Redesigning a nanobody against nitrogen regulatory protein P-II

The starting design was a 122-residue nanobody modelled against nitrogen regulatory protein P-II from Alphaproteobacteria. All structures and binding effects described here were inferred by computation, not observed in experiments.

Target sequence: MTTTTHRRRIEVLADEPLIPVIIRLAAEAGIIHYTLLPTLGGAGAHGRWRDDQLSGATAKVMFLAVTGPEHADAFIDRLAPLLESHHLMLMSSDVEVVRSRKFD

Starting nanobody: QVQLQESGGGLVQPGGSLRLSCAASGFKISKYFLYWVRQAPGEGREWVSVIEVDPSKKYYADSVKGRFTIARDNVKNTLYLLMDSLKSDDTAVYYCAALAVKSTSKKHEFHWGQGTQVTVSS

Modelled complex:
Amino acid sequence: MTTTTHRRRIEVLADEPLIPVIIRLAAEAGIIHYTLLPTLGGAGAHGRWRDDQLSGATAKVMFLAVTGPEHADAFIDRLAPLLESHHLMLMSSDVEVVRSRKFD
Amino acid sequence: QVQLQESGGGLVQPGGSLRLSCAASGFKISKYFLYWVRQAPGEGREWVSVIEVDPSKKYYADSVKGRFTIARDNVKNTLYLLMDSLKSDDTAVYYCAALAVKSTSKKHEFHWGQGTQVTVSS
């Protein structure tokens, strides 16, 4: 039998130089477990980007975390000034985290 | 009263330099992350630079790295942006912002300046 818990999934797509700031603000909000996902490229409001191009476009990285709702809300609030930028997109969703009982 | 006031903008030729200042009143910047953000005419906002409470932790957008320097002076309660090697693409209104690093409540202190115009014209 498996168990599930409700959590908040936070995804932040950001310019690579901002990632240390995002990690720091996450830690201050109680979010210490995260994954960084490189991106191959994409298109957004600021134009295109790629991780291997010499176009001058800034590479973007996805910050991914699953956490409790209060930590997620605190993190979103701390990101507020950066959300005014064209270089940052934050998404939040409700998820169920599935675990095997033998790990509890 | 809590306020952030930018100054030091103006008209400069390409290759020139400017120093922006952001003076805080009504609160101490020593416990805040400090930001510079800019907005060109008809464009959205673009982050420029961030400095943490620890002033050795500074971050720059790739478009300004190597040309701009962020600094904080907690004694004078002032944030700076030193801009060198200015280009026409740097033309924008520059805003400073402050965000409290730690909060013991659900309310967060966040302060935003009024902006100062920087124009780089050939």
């Amino acid at each position: 039998m498996t168990t599930t818990t409700h959590r908040r999934r936070i995804e932040v797509l950001a310019d690579e130089p901002l990632i240390p700031v995002i990690i720091r603000l996450a830690a201050e909000a109680g979010i210490i477990h995260y994954t960084l996902l490189p991106t191959l490229g994409g298109a957004g409001a600021h134009g295109r980007w790629r991780d291997d191009q010499l176009s001058g476009a800034t590479a973007k990285v996805m910050f991914l975390a699953v956490t409790g709702p209060e930590h997620a809300d605190a993190f979103i609030d701390r990101l507020a000034p950066l959300l005014e930028s064209h270089h940052l997109m934050l998404m939040s969703s409700d998820v169920e985290v599935v675990r095997s009982r033998k790990f509890d | 009263q809590v306020q952030l006031q930018e100054s030091g903008g103006g008209l400069v030729q390409p290759g020139g330099s400017l120093r922006l200042s952001c003076a805080a009143s009504g609160f101490k910047i020593s416990k805040y992350f400090l930001y510079w953000v800019r907005q060109a005419p008809g464009e959205g906002r673009e982050w420029v630079s961030v400095i943490e409470v620890d002033p050795s932790k500074k971050y720059y957008a790739d478009s300004v790295k190597g040309r701009f320097t962020i600094a904080r002076d907690n004694v004078k309660n002032t944030l700076y942006l030193l801009m060198d090697s200015l280009k026409s693409d740097d033309t924008a209104v520059y805003y400073c912002a402050a965000l409290a690093v730690k909060s013991t409540s659900k309310k967060h202190e966040f302060h935003w300046g009024q902006g100062t115009q920087v124009t780089v014209s050939s």

Residues are numbered sequentially along each chain, not by an antibody scheme, and belong to the nanobody unless marked as the target's.

The nanobody lay across a largely helical surface. In CDR1, F33 rested against target V21, R24 and L25, and Y35 against target L82. In CDR2, V50 met target V21, Y59 covered target P20 and V21, and E52 formed a salt bridge with target R24. CDR3 reached target E28, D77 and P81 and made backbone hydrogen bonds to target R78. The framework also took part, including W47, which hydrogen-bonded to target D15 and lay against target P17 and L18. Each round altered the best design so far, called the template.

1. V101E and F110R, both in CDR3, were together disfavored by the calculation. V101 had rested against target E28 and F110 against target P81, but the variant could not be placed reliably. Setting one acid beside another may have caused repulsion, and arginine may have been a poor substitute for a ring against proline.

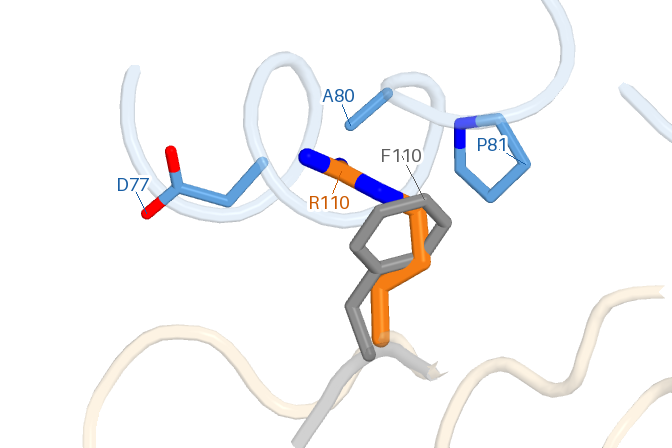
F110R is laid onto the template's pose near target D77, A80 and P81, with the old side chain gray, the new one orange and target residues blue. Throughout, dashed lines are the polar contacts of just the one model drawn; the text goes by what most predictions agree on, which may be fewer bonds.

2. Pairing E52Y in CDR2 with F110S in CDR3 was expected to hurt. Tyrosine removed the charge that had paired with target R24, and serine offered little surface to target P81. No dependable binding geometry emerged, and either loss could have been responsible.

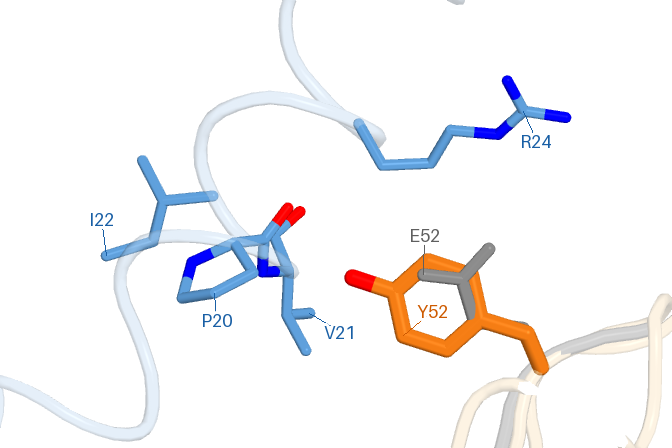
E52Y is overlaid on the template's pose beside target P20, V21, I22 and R24.

3. F33M in CDR1 and Y59L in CDR2 gave a design that the calculation disfavored. Both rings had covered the target helix carrying P20, V21, R24 and L25. The replacements were hydrophobic too, yet their placement was uncertain, suggesting that shape mattered at one or both positions.

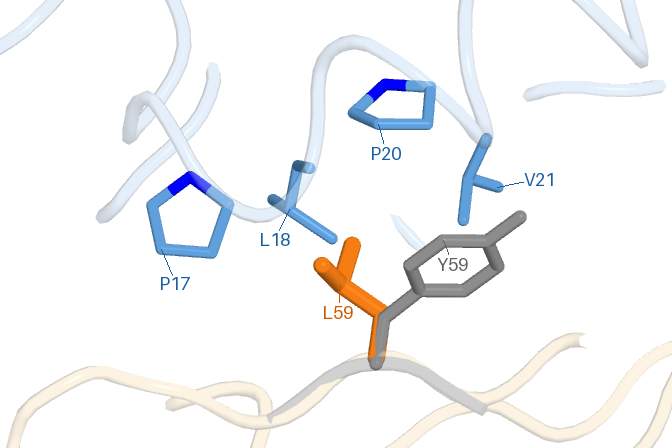
Y59L is superimposed on the template's pose with target P17, L18, P20 and V21.

4. Y59W, combined with L99Q in CDR3, was expected to weaken binding. Y59 had lain over target P20 and V21, while L99 only grazed target R78. The new contacts could not be assigned, so neither the larger ring nor the added polarity could be singled out.

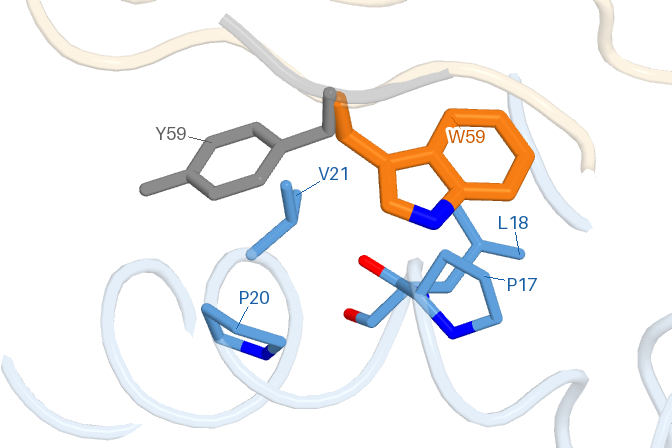
Y59W appears on the template's pose near target P17, L18, P20 and V21.

5. The adjacent CDR3 changes V101E and K102Y were disfavored by the calculation. Both original side chains had touched target E28, and the variant had no trustworthy position on the target. Adding an acid while removing a base plausibly made the loop a poorer neighbor for that glutamate.

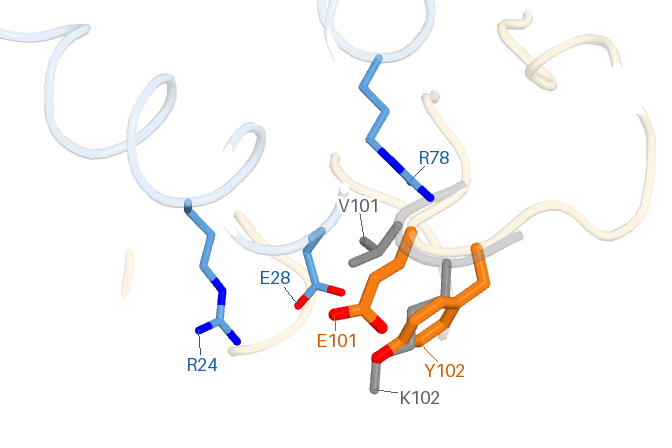
V101E and K102Y are laid onto the template's pose beside target R24, E28 and R78.

6. E52N and L99G were jointly expected to hurt. Neutral asparagine could not keep the salt bridge to target R24, while glycine removed a side chain near target R78 and may have loosened CDR3. The modelled complex was too uncertain to distinguish these explanations.

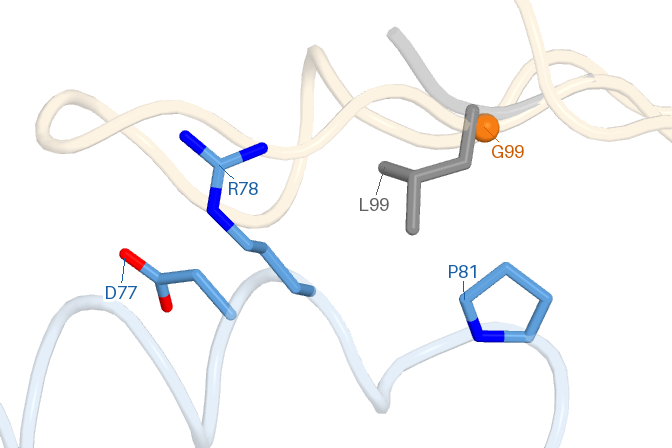
L99G is overlaid on the template's pose near target D77, R78 and P81.

7. K102S, made alone in CDR3, was favored by the calculation. Lysine had leaned against target E28, whereas serine only brushed target E28 and R78. These lighter contacts did not explain the gain, although a small side chain may have let the loop settle differently. This design became the template, with L99 now against target L25 and L82.

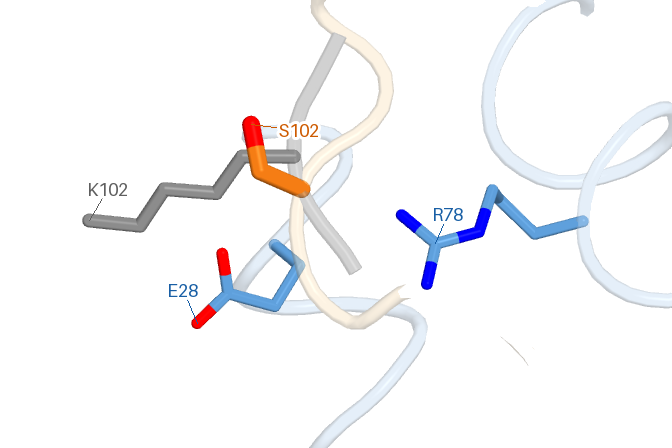
K102S is shown with target E28 and R78.

8. L99V with S102M was expected to hurt relative to the new template. The shorter valine met target P81 instead of target L25 and L82. M102 made a backbone hydrogen bond to target R78, but A100 lost its own. That exchange perhaps did little to offset leucine's withdrawal from the hydrophobic patch.

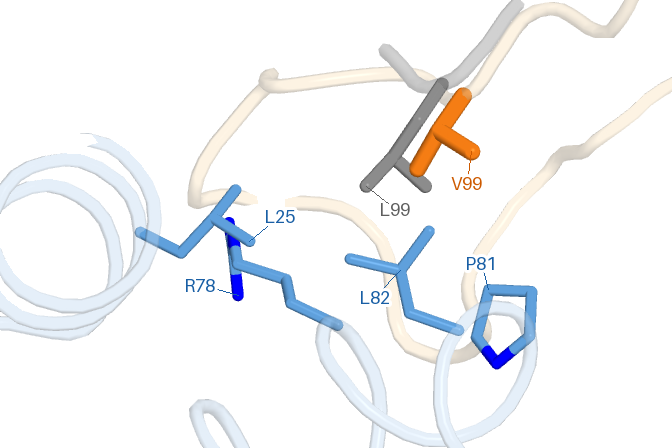
L99V is shown among target L25, R78, P81 and L82.

9. V101L and S103D came next in CDR3, and the calculation disfavored them. L101 kept valine's contact with target E28 and its backbone hydrogen bond to target R78, while D103, like serine, only skimmed that arginine. The contacts offered no explanation for the decline.

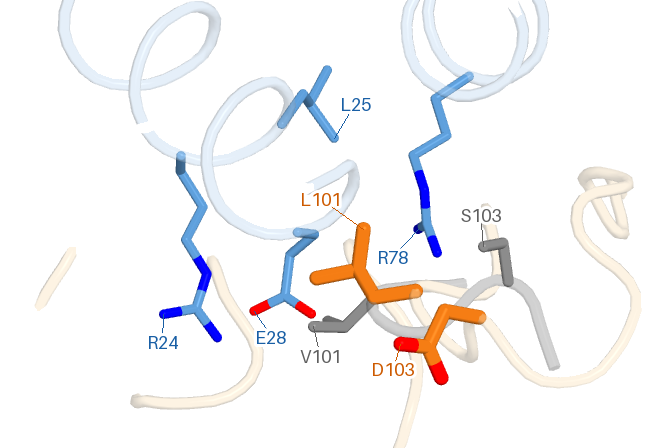
V101L and S103D appear beside target R24, L25, E28 and R78.

10. Combining Y59T with S103E was expected to hurt substantially. Y59 had covered target P20 and V21, whereas S103 scarcely reached target R78. The variant could not be positioned with confidence. Threonine was perhaps too short to replace the ring, though the added acid may also have contributed.

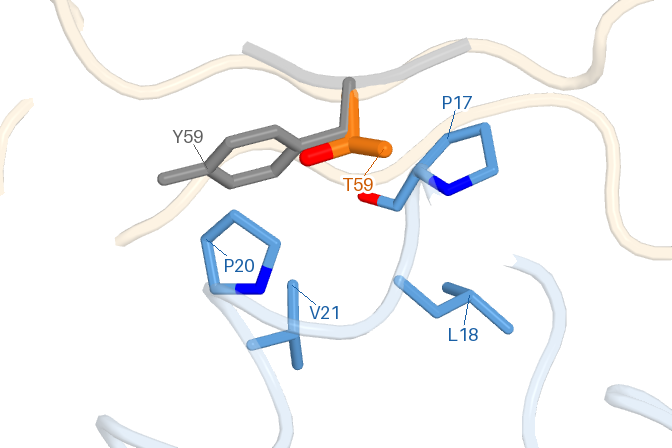
Y59T is superimposed on the template's pose near target P17, L18, P20 and V21.

11. L99F and F110Y, both in CDR3, were strongly disfavored by the calculation. Leucine had fitted against target L25 and L82, and F110 against target P81. No reliable arrangement was found afterward, possibly because this nonpolar surface could not accommodate a bulkier residue at 99, a hydroxyl at 110, or both.

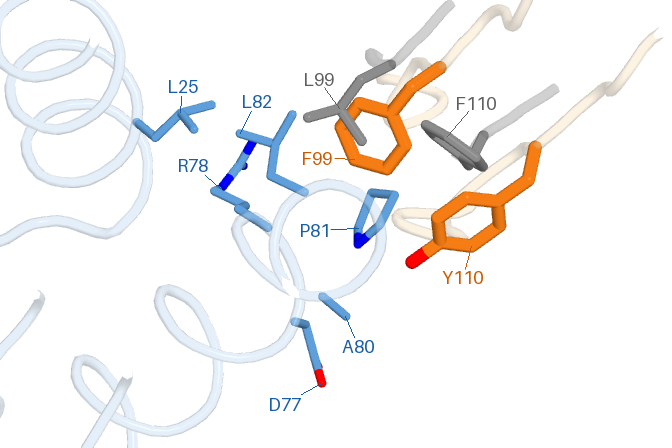
L99F and F110Y are shown with target residues including L25, R78, P81 and L82.

12. V50Y alone, in CDR2, was expected to do considerable harm. Valine had sat against target V21, and with tyrosine the binding geometry became uncertain. Here the effect belonged to a single change, and the likely cause was a large ring crowding a space suited to a compact side chain.

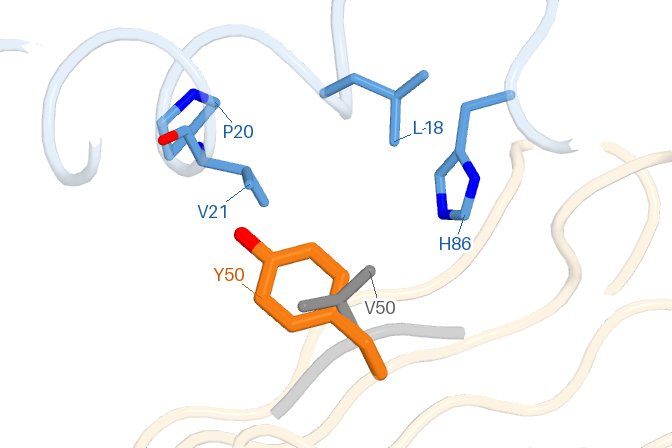
V50Y appears among target L18, P20, V21 and H86.

13. When V50K was paired with F110Y, the calculation heavily disfavored the result. The original contacts with target V21 and P81 gave way to an unreliable model. Burying lysine's charge against valine would probably be costly, but F110Y, also present in round 11, could have shared the blame.

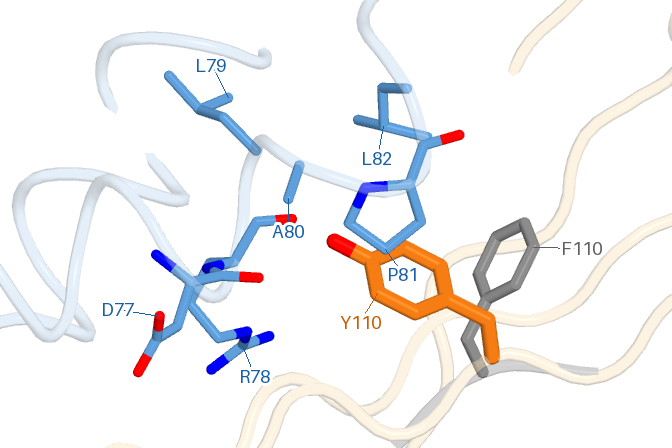
F110Y is laid onto the template's pose beside target residues D77 through L82.

14. E52D in CDR2 and S103A in CDR3 were together expected to help. In the template, E52 had come to make only glancing contact with target P20 and R24, and the shorter aspartate restored the salt bridge to that arginine. Alanine settled against target R78, which serine had hardly reached. Either contact could have supplied the gain, and both changes were carried forward.

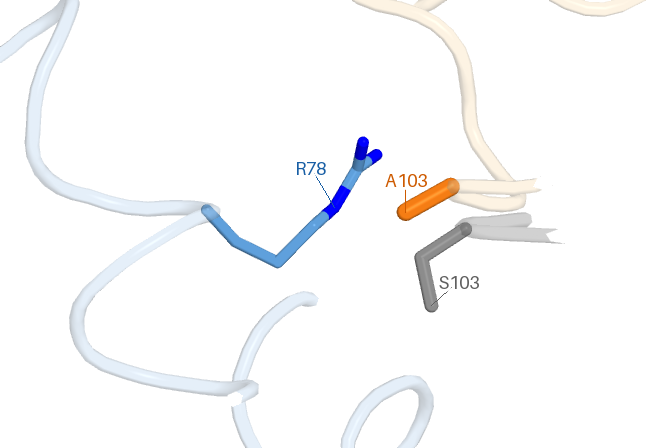
S103A is shown next to target R78.

15. The single CDR1 change Y35R was sharply disfavored by the calculation. Tyrosine had lain against target L82 and H86, and the arginine variant had no dependable placement. A long, positively charged side chain was probably hard to accommodate beside leucine and histidine, neither of which offered an opposite charge.

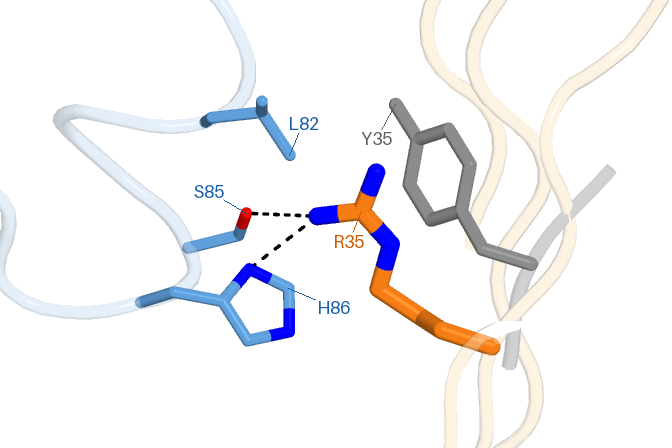
Y35R appears with target L82, S85 and H86.

16. Y35Q in CDR1 and E109Q in CDR3 were favored by the calculation. Q35 gave up tyrosine's contact with target L82 but stayed against target H86 and hydrogen-bonded to it, as a neutral amide readily can. Q109 traded a salt bridge with target R78 for a hydrogen bond. Elsewhere, F33 regained contact with target V21 and framework W112 met target S85, suggesting a better overall fit. Both changes entered the template, their separate effects unknown.

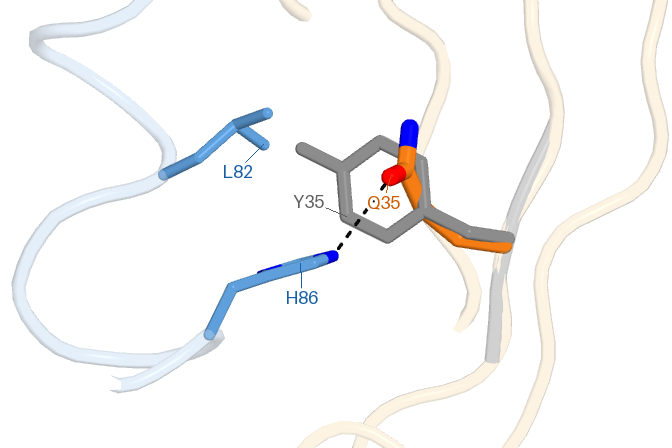
Y35Q is shown beside target L82 and H86.

17. Y59M with S102K was expected neither to help nor to hurt, so the template was kept. Methionine touched target P17 instead of target P20 and V21. Lysine lost the hydrogen bond that S102 by then made to target E28, merely brushing that residue and target R78. V101 gained contact with target R24, but K57 brought a like charge near it, and W112 left target S85. The gains and losses may have balanced.

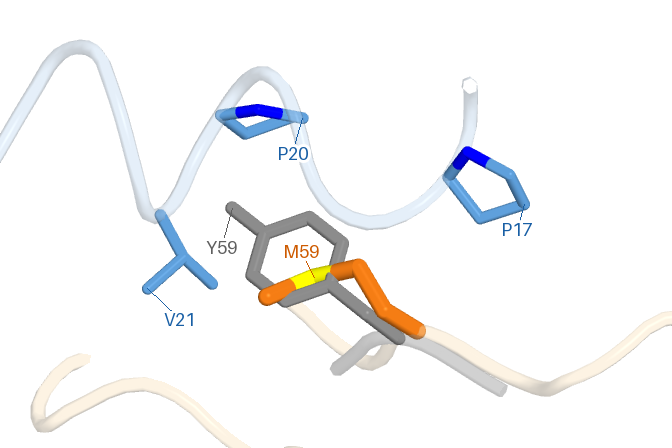
Y59M appears near target P17, P20 and V21.

18. F33Y in CDR1 and V50Y in CDR2 were expected to hurt greatly. F33 had covered target V21, R24 and L25, with V50 also against target V21, and the variant could not be seated reliably. Round 12 suggested that V50Y was enough to explain this, leaving the effect of F33Y unresolved.

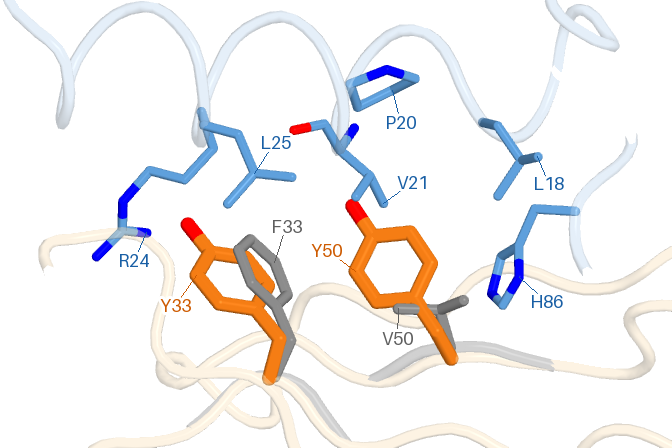
V50Y and F33Y are overlaid on the template's pose with target L18, P20, V21, R24, L25 and H86.

The best design was the template from round 16, carrying Y35Q, E52D, K102S, S103A and E109Q. The calculation favored it by a wide margin over the start, although its predicted interface was only moderately confident.

Final nanobody: QVQLQESGGGLVQPGGSLRLSCAASGFKISKYFLQWVRQAPGEGREWVSVIDVDPSKKYYADSVKGRFTIARDNVKNTLYLLMDSLKSDDTAVYYCAALAVSATSKKHQFHWGQGTQVTVSS

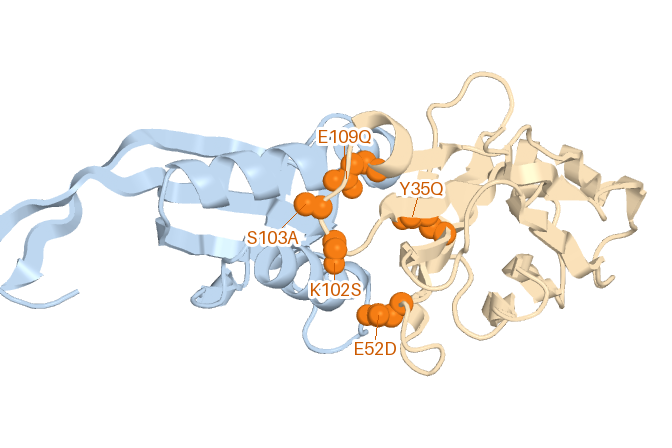
The whole final complex is shown with the target pale blue, the nanobody pale orange and the side chains that differ from the start as orange spheres.

Against this target, the predictions favored well-fitted hydrophobic side chains over the helices. Aromatic F33 and compact V50 covered target V21, L99 spanned target L25 and L82, and F110 lay against target P81 and L82. Y59 covered target P20 and V21, although methionine was tolerated there in one pairing. The framework extended the interface, with V37, R45 and W112 against target S85, and W47 engaging target D15, P17, L18 and H86.

Around that core, the predictions favored well-placed polar groups and small loop residues: a short acid at 52 for target R24, neutral amides at 35 and 109 for target H86 and R78 respectively, serine at 102 near target E28, and alanine at 103. The backbone of A100 and V101 also held target R78. Among the retained changes, only K102S was tested alone.

The clearest things to avoid, according to the predictions, were tyrosine at 50 and arginine at 35. Paired changes argued more tentatively against lysine at 50, acids at 101 or 103, removing the negative charge at 52, and replacing L99 or F110.